The starting design is a 78-residue helical minibinder that lays its second and third helices, and the loop between them, against strands and loops of its target, a HigB family toxin of a type II toxin-antitoxin system from a Candidatus Woesearchaeota archaeon.

Target sequence: MNVEELKHSLREIFGDQIIFNKQFDYHAELIKNVEDSLISWCNQVKERKIQPISKSVLKDKIVFIKKIGSSTRCIIIKIVNDEFKEIHLGDHTYYNKITKELGIKKSSNTY

Starting design: SRARRFRRMVRRNFRAYGRMRLREIFGGDRRRIRAALNRLMRGLDLQLDSQMDTPDYDVDEVYDLILASFNYTIEELQ

Co-folded model of the target and the binder:
Amino acid sequence: MNVEELKHSLREIFGDQIIFNKQFDYHAELIKNVEDSLISWCNQVKERKIQPISKSVLKDKIVFIKKIGSSTRCIIIKIVNDEFKEIHLGDHTYYNKITKELGIKKSSNTY
Amino acid sequence: SRARRFRRMVRRNFRAYGRMRLREIFGGDRRRIRAALNRLMRGLDLQLDSQMDTPDYDVDEVYDLILASFNYTIEELQ
């Protein structure tokens, strides 16, 4: 689907208040072959079937992450006791930047 | 297949780890431990399915995400 159709689908899942990051459109074009898996995961996150990765350092935000192959990550941010607020698409560098800004300590080790 | 072996290794390791951590939290309450562990493993299976449903997944990155979400869920039980 085109990017606007994808955004419409995501707004149907999370609500019209959802905010997309600046680079969303660019990265959405890169993942067209796996859009179905992204939408399915978003539904599972909304339905509370997918466990969060972390809270932000201030514990006011809950963070969900999906790796979409090796090059793109989706980050969903929910406000604790409130609505889903943000959806980000980005590469590994963007992911590292946004998690640092949220104050999330990464425990990942390469094995 | 490599994916099948990876999933089996993850499930085995995290079940053992989860049981150990839940015993620390719930002590000898075997019913609570079994219920919590089943919930943890169901969440782990869903996370594995979601993280491995694209062709270019990286097993090391999947493992790290599984570990983080598993620990998050355990910490919510404390």

The binder's Leu65 and Tyr72 cover a patch around target Ile53. Its acidic Asp53, Glu61 and Glu76 pair with the target's basic Lys66, Lys67, Arg73 and Lys55, while its Gln47 and Gln51 hydrogen-bond to the target's backbone.

All structures and outcomes here come from computation, not from experiment. Each step makes one or two swaps in the reference, the best binder so far, and is compared with it.

## Step 1: Asp53Leu and Glu76Lys

Binder Asp53, in helix 2, forms a salt bridge with target Lys66, and Glu76, in helix 3, does so with target Lys55. With both swapped, predicted affinity is much lower, and no reliable binding pose emerges. Removing one negative charge and reversing another probably suits these lysines poorly, though the effects cannot be separated.

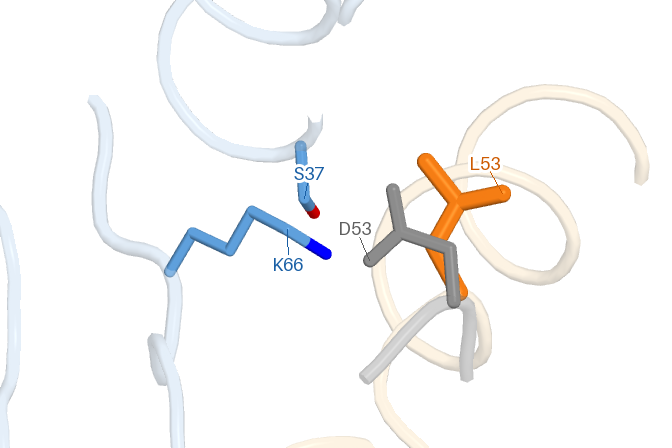
Asp53Leu beside target Ser37 and Lys66, with the old side chain in gray, the new one in orange and target residues in blue. In every panel, a dashed line is a polar contact in that particular model; some don't hold up in repeat predictions, and the text doesn't count them.

## Step 2: Ala68Leu and Ser69Glu

In binder helix 3, Ala68 grazes target Ile53, and Ser69 lightly brushes target Gln51, Pro52 and Ile53. Computed binding goes down sharply, and the binder's placement becomes uncertain. The pair may add more bulk or charge than this spot can take, but either swap could be responsible.

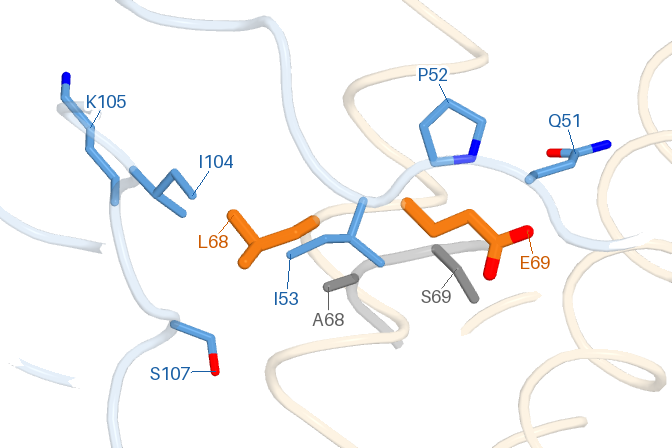
Ala68Leu and Ser69Glu near target Gln51, Pro52 and Ile53.

## Step 3: Glu61Lys

Binder Glu61, in helix 3, rests against target Lys67 and forms salt bridges with it and target Arg73. This swap is expected to reduce affinity greatly. No dependable complex is modelled, probably because a positive side chain now faces positive neighbors, turning attraction into repulsion.

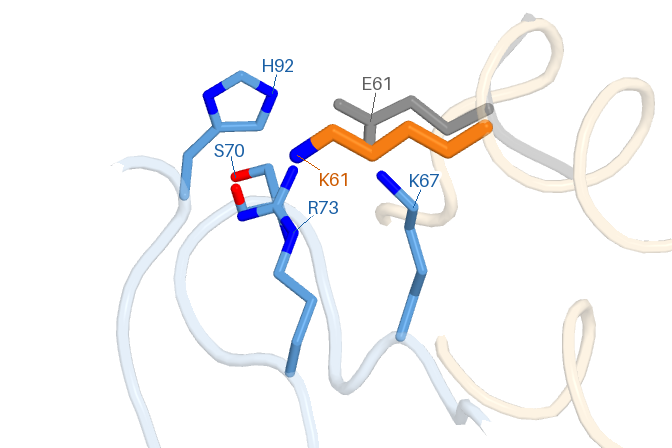
Glu61Lys overlaid on the reference pose, near target Lys67 and Arg73.

## Step 4: Thr54Gln and Tyr72Arg

Thr54, in the binder's loop, touches target Val34, while Tyr72, in helix 3, lies across target Pro52 through Lys55. The variant is predicted to bind far more weakly and has no clear pose. Trading an aromatic ring for a positive charge beside target Lys55 is a plausible cause, though the loop swap may contribute.

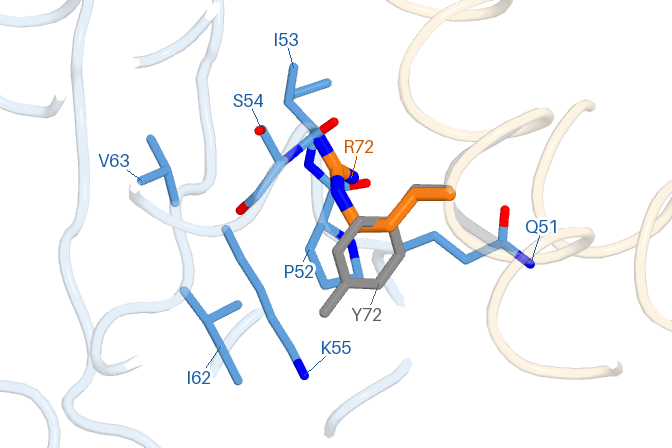
Tyr72Arg overlaid on the reference pose, by target Pro52, Ile53, Ser54 and Lys55.

## Step 5: Gly43Asn

Binder Gly43, in helix 2, has no side chain and hardly reaches target Gln51. With asparagine there, predicted affinity is higher, and this variant replaces the starting design as the reference.

Asn43 settles against target Gln51. Elsewhere, binder Ser69 gains a hydrogen bond to the backbone of target Pro52, and binder Glu61 loses its packing against target Lys67 but keeps the salt bridge. The new side chain may fill a gap and subtly reseat the binder.

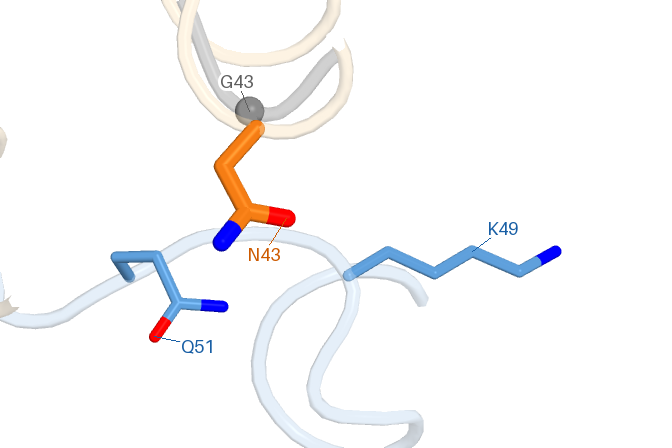
Gly43Asn beside target Lys49 and Gln51.

## Step 6: Asp53Glu and Glu61Leu

In the new reference, binder Asp53 hydrogen-bonds to target Ser37 and pairs with target Lys66. Binder Glu61 pairs with target Lys67 and Arg73 and touches target Thr110. Together the swaps are expected to hurt.

Glu53 only skims target Lys66, and Leu61 lies against target Lys67, Arg73 and Tyr95. Other contacts shift, with gains at target Lys67 and Ser107 and losses at target Lys49 and Val34. The added packing apparently cannot repay the lost salt bridges.

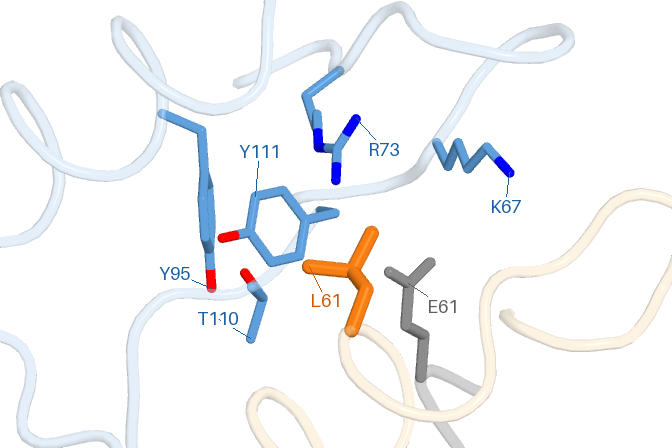
Glu61Leu among target Lys67, Arg73 and Tyr95.

## Step 7: Asn43Ser and Tyr72Phe

Binder Asn43 leans on target Gln51, and binder Tyr72 covers target Pro52, Ser54 and Lys55. Computed binding drops steeply. The shorter Ser43 nearly loses contact with target Gln51, while Phe72 keeps the ring's partners and adds target Ile53. Giving up the asparagine's contact may explain some of the drop, and the missing tyrosine hydroxyl may also matter.

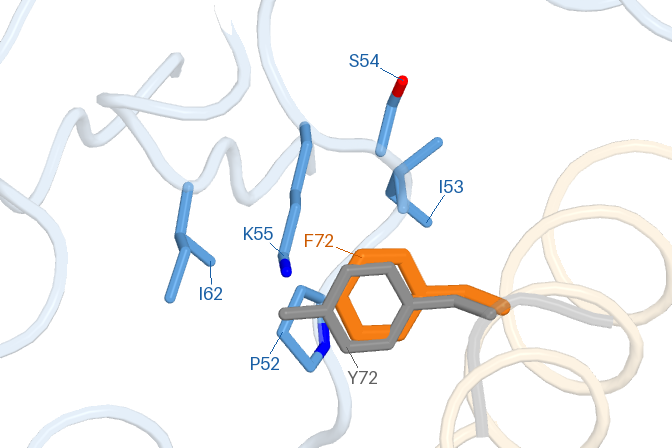
Tyr72Phe against target Pro52, Ile53, Ser54 and Lys55.

## Step 8: Leu46Ala and Tyr72Phe

The same ring swap now accompanies a change at binder Leu46, which rests on target Lys49 from helix 2. Predicted affinity is far lower.

Ala46 scarcely reaches target Lys49 and Ile50. Binder Phe72 and Ala68 now press on target Ile53, while binder Leu65 loses that contact. Two large losses sharing Tyr72Phe cast suspicion on it, but each also shortens another contact residue, and the contacts show no specific role for the hydroxyl.

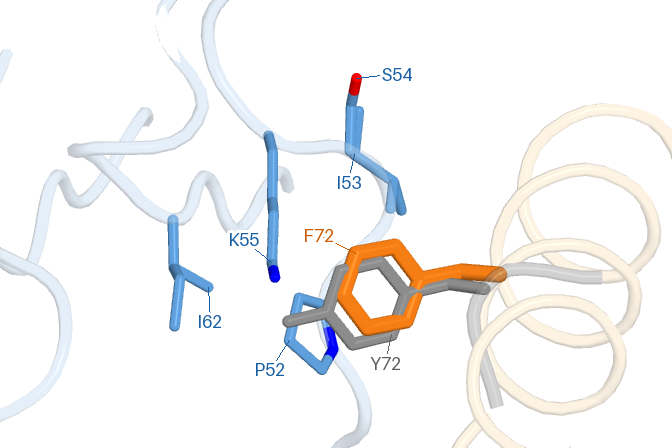
Tyr72Phe with target Pro52 through Lys55 and Ile62.

## Step 9: Asp53Gln and Glu76Asp

Binder Asp53 engages target Ser37 and Lys66, and binder Glu76 pairs with target Lys55. The design is predicted to bind much more weakly and cannot be placed with confidence. Glutamine lacks the charge and aspartate has less reach than glutamate, so either salt bridge could suffer.

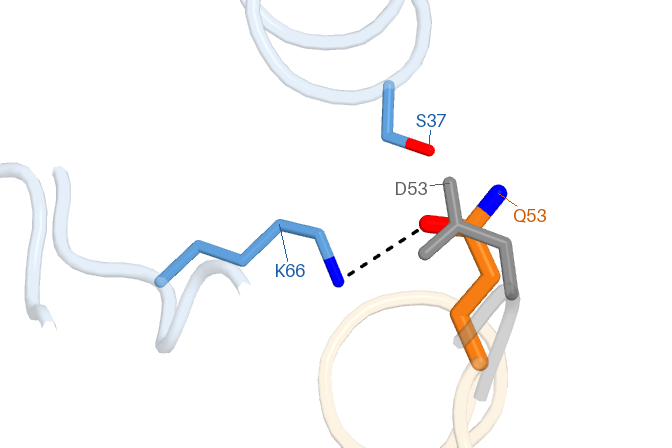
Asp53Gln beside target Ser37 and Lys66.

## Step 10: Leu46Tyr and Gln51Lys

Binder Leu46 touches target Lys49. Binder Gln51, also in helix 2, hydrogen-bonds to the backbone of target Ile65 and lies against target Lys66. These swaps are expected to hurt badly, and the pose is left unresolved. Lysine cannot accept a hydrogen bond as an amide can, and it may repel target Lys66, although the bulky tyrosine could also be at fault.

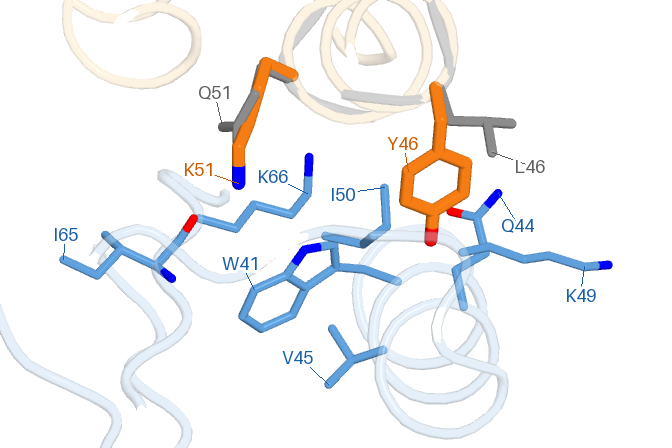
Leu46Tyr and Gln51Lys overlaid on the reference pose, near target Trp41, Lys49, Ile65 and Lys66.

## Step 11: Asp53His and Asp56Gln

Binder Asp53 contacts target Ser37 and Lys66. Asp56, in the binder's loop, sits against target Gly69 and Ser70 and hydrogen-bonds to the latter's backbone. Computed binding goes far down, with no trustworthy pose. Replacing short acids with larger, mostly neutral side chains probably spoils both fit and attraction on this basic surface.

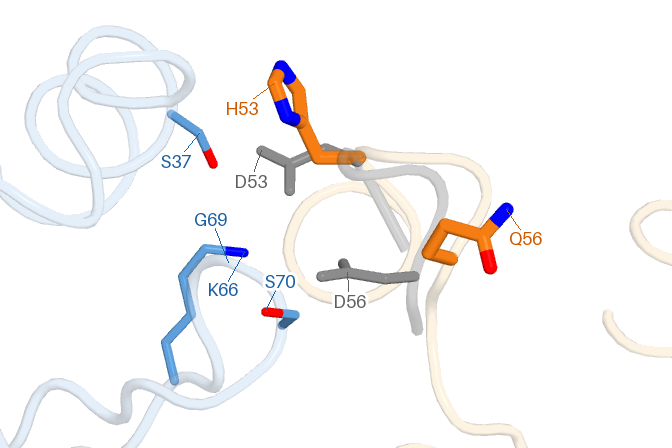
Asp53His and Asp56Gln overlaid on the reference pose, with target Ser37, Lys66, Gly69 and Ser70.

## Step 12: Asn13Arg and Arg30Glu

Neither binder Asn13, in helix 1, nor Arg30, in helix 2, keeps up any contact with the target. The variant is predicted to bind more tightly and becomes the reference, retaining Asn43. The new residues make no lasting contact either, so the interface does not explain the gain. An effect on the binder's own fold is possible.

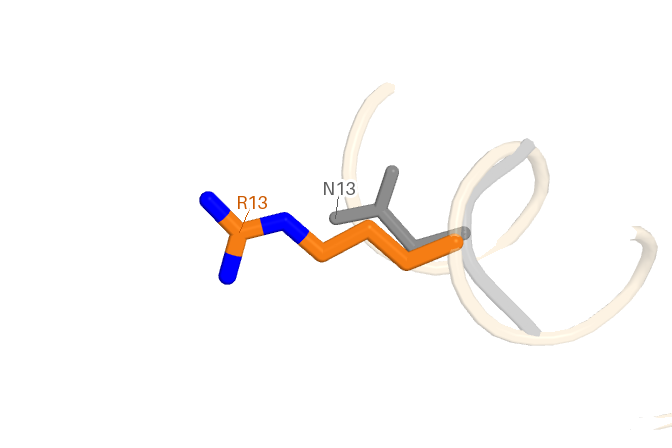
Asn13Arg, with no target residue near enough to show.

## Step 13: Arg34Gln

Binder Arg34, in helix 2, has no consistent partner on the target. Predicted affinity is essentially unchanged, and the swap is not kept. Gln34 also finds no partner, which likely explains the indifference.

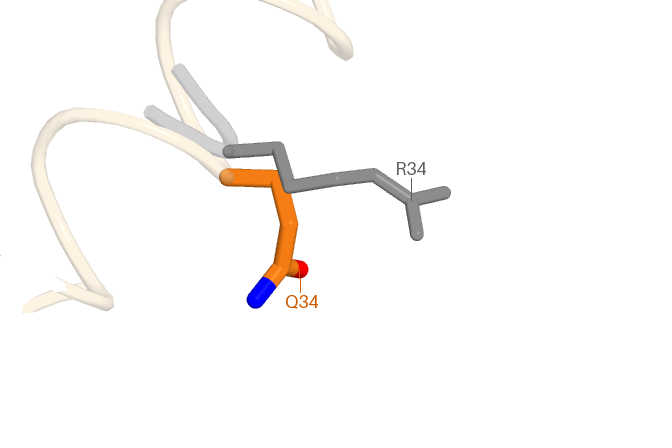
Arg34Gln, with no target residue in range.

## Step 14: Glu61Pro

Binder Glu61 still forms salt bridges with target Lys67 and Arg73. Proline is expected to reduce affinity severely, and no convincing complex results. It removes the charge and, lacking a backbone amide hydrogen, may also disturb helix 3.

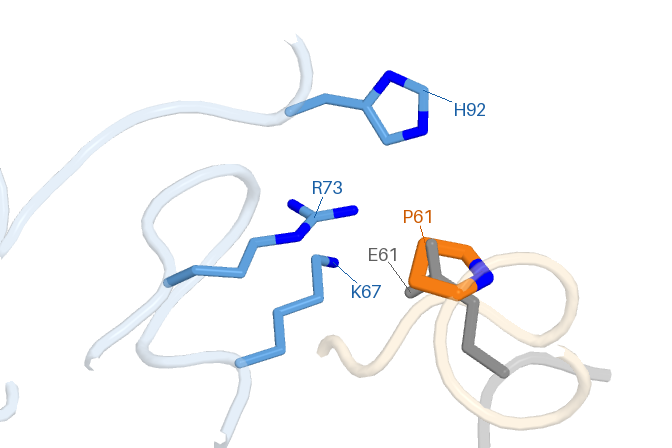
Glu61Pro near target Lys67, Arg73 and His92.

## Step 15: Glu61Asp and Asp64Asn

These swaps shorten binder Glu61, the partner of target Lys67 and Arg73, and neutralize binder Asp64, which just brushes target Asn109 from helix 3. Computed binding goes down.

Asp61 keeps the salt bridges and nestles against target Lys67, while Asn64 grazes target Ser107 and Thr110. The contacts offer no clear explanation, though poorer bridge geometry or the loss of a negative charge might be involved.

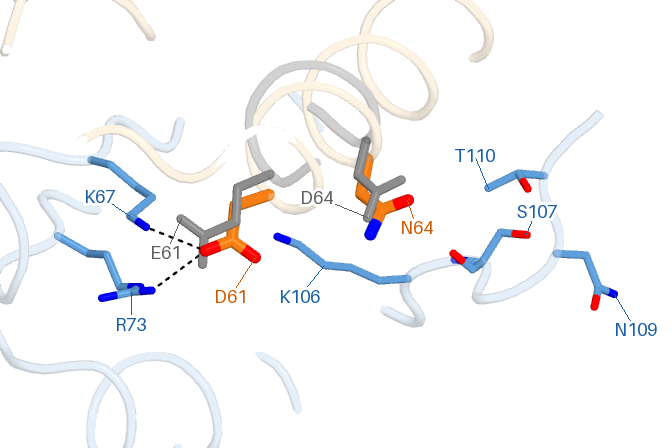
Glu61Asp and Asp64Asn near target Lys67, Arg73, Ser107, Asn109 and Thr110.

## Step 16: Gln51Trp and Tyr72Leu

Binder Gln51 bonds to the backbone of target Ile65 and touches target Lys66, and binder Tyr72 spans target Pro52, Ser54 and Lys55. Predicted affinity is much lower, with no well-defined pose. Tryptophan may be too large for the amide's place, and leucine may cover less surface than the flat ring.

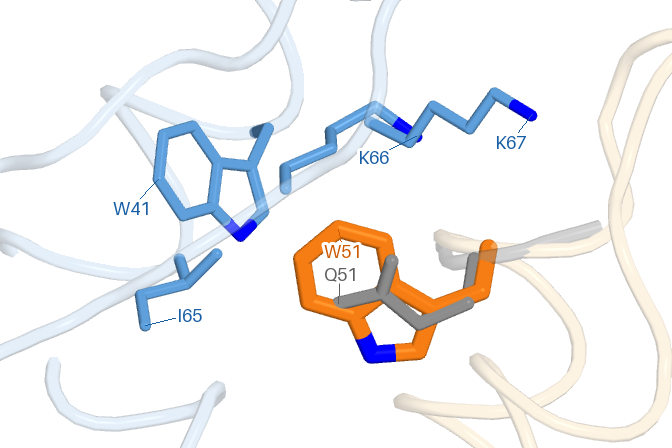
Gln51Trp overlaid on the reference pose, by target Trp41, Ile65, Lys66 and Lys67.

## Step 17: Leu46Arg and Ala68Leu

Binder Leu46 rests on target Lys49, and binder Ala68 makes only glancing contact with target Ile53 and Ser107. The pair is expected to enhance affinity, and both swaps join the reference.

Leu68 now fits against target Ile53, as does binder Ser69, whereas Arg46 only skims target Lys49 and Ile50. Fuller hydrophobic cover of target Ile53 is the likeliest reason, although neither swap is tested alone. Ala68Leu also appears in step 2, which suggests that Ser69Glu, or its combination with leucine, is the trouble there.

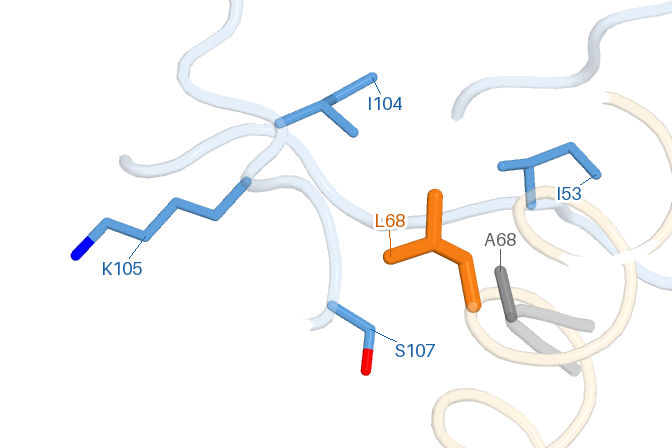
Ala68Leu beside target Ile53, Ile104, Lys105 and Ser107.

## Step 18: Glu61Lys and Glu76Gln

In this reference, binder Glu61 pairs with target Arg73, and binder Glu76 with target Lys55. The variant is predicted to bind far more weakly, and its position on the target is unclear. The charge reversal could be enough, as in step 3, so the cost of Glu76Gln remains unknown.

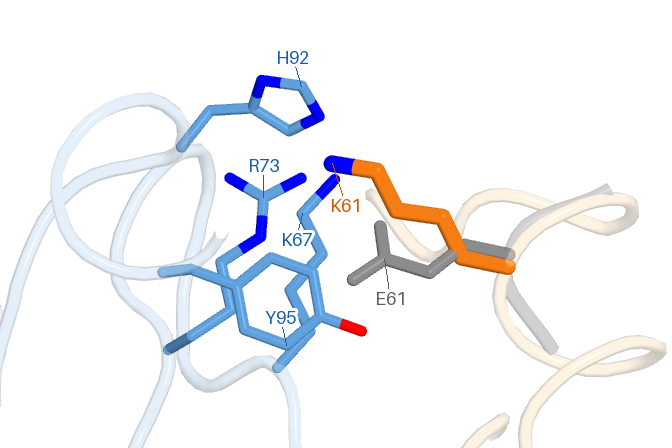
Glu61Lys overlaid on the reference pose, near target Lys67, Arg73, His92 and Tyr95.

## The final design

The best design is the reference from step 17, carrying Asn13Arg, Arg30Glu, Gly43Asn, Leu46Arg and Ala68Leu. It is predicted to bind much more tightly than the starting design, and its interface is modelled with confidence.

Final design: SRARRFRRMVRRRFRAYGRMRLREIFGGDERRIRAALNRLMRNLDRQLDSQMDTPDYDVDEVYDLILLSFNYTIEELQ

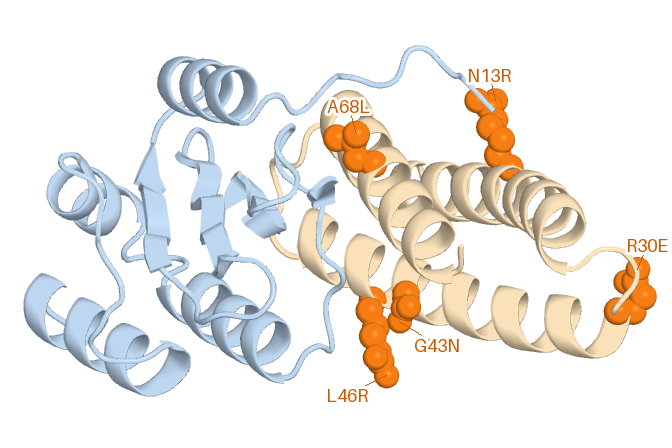
The final complex, with the target in pale blue, the binder in pale orange and side chains that differ from the start as orange spheres.

## What this target wants

The predictions favor acids facing the target's basic residues: binder Asp53 at target Lys66, Glu61 at target Arg73 and Glu76 at target Lys55. The evidence is firmest for Glu61, the only one of these swapped alone.

Around target Ile53, they favor hydrophobic cover from binder Leu65 and Leu68, flanked by a small Ser69 and the ring of Tyr72. They also favor binder Asn43 against target Gln51. The binder's polar Gln47, Gln51, Asp56 and Ser69 hydrogen-bond to the target's backbone, and its Tyr17 and Tyr63 meet target Tyr111. Binder Arg13 and Glu30 are favored as a pair, for reasons the contacts do not reveal.

Above all, the predictions argue against lysine or proline at binder position 61. With less certainty, since those swaps come in pairs, they discourage neutralizing or resizing the interface acids, putting glutamate at position 69, shortening the side chains at 43 and 46, and replacing binder Gln51 or Tyr72, even when the latter becomes phenylalanine.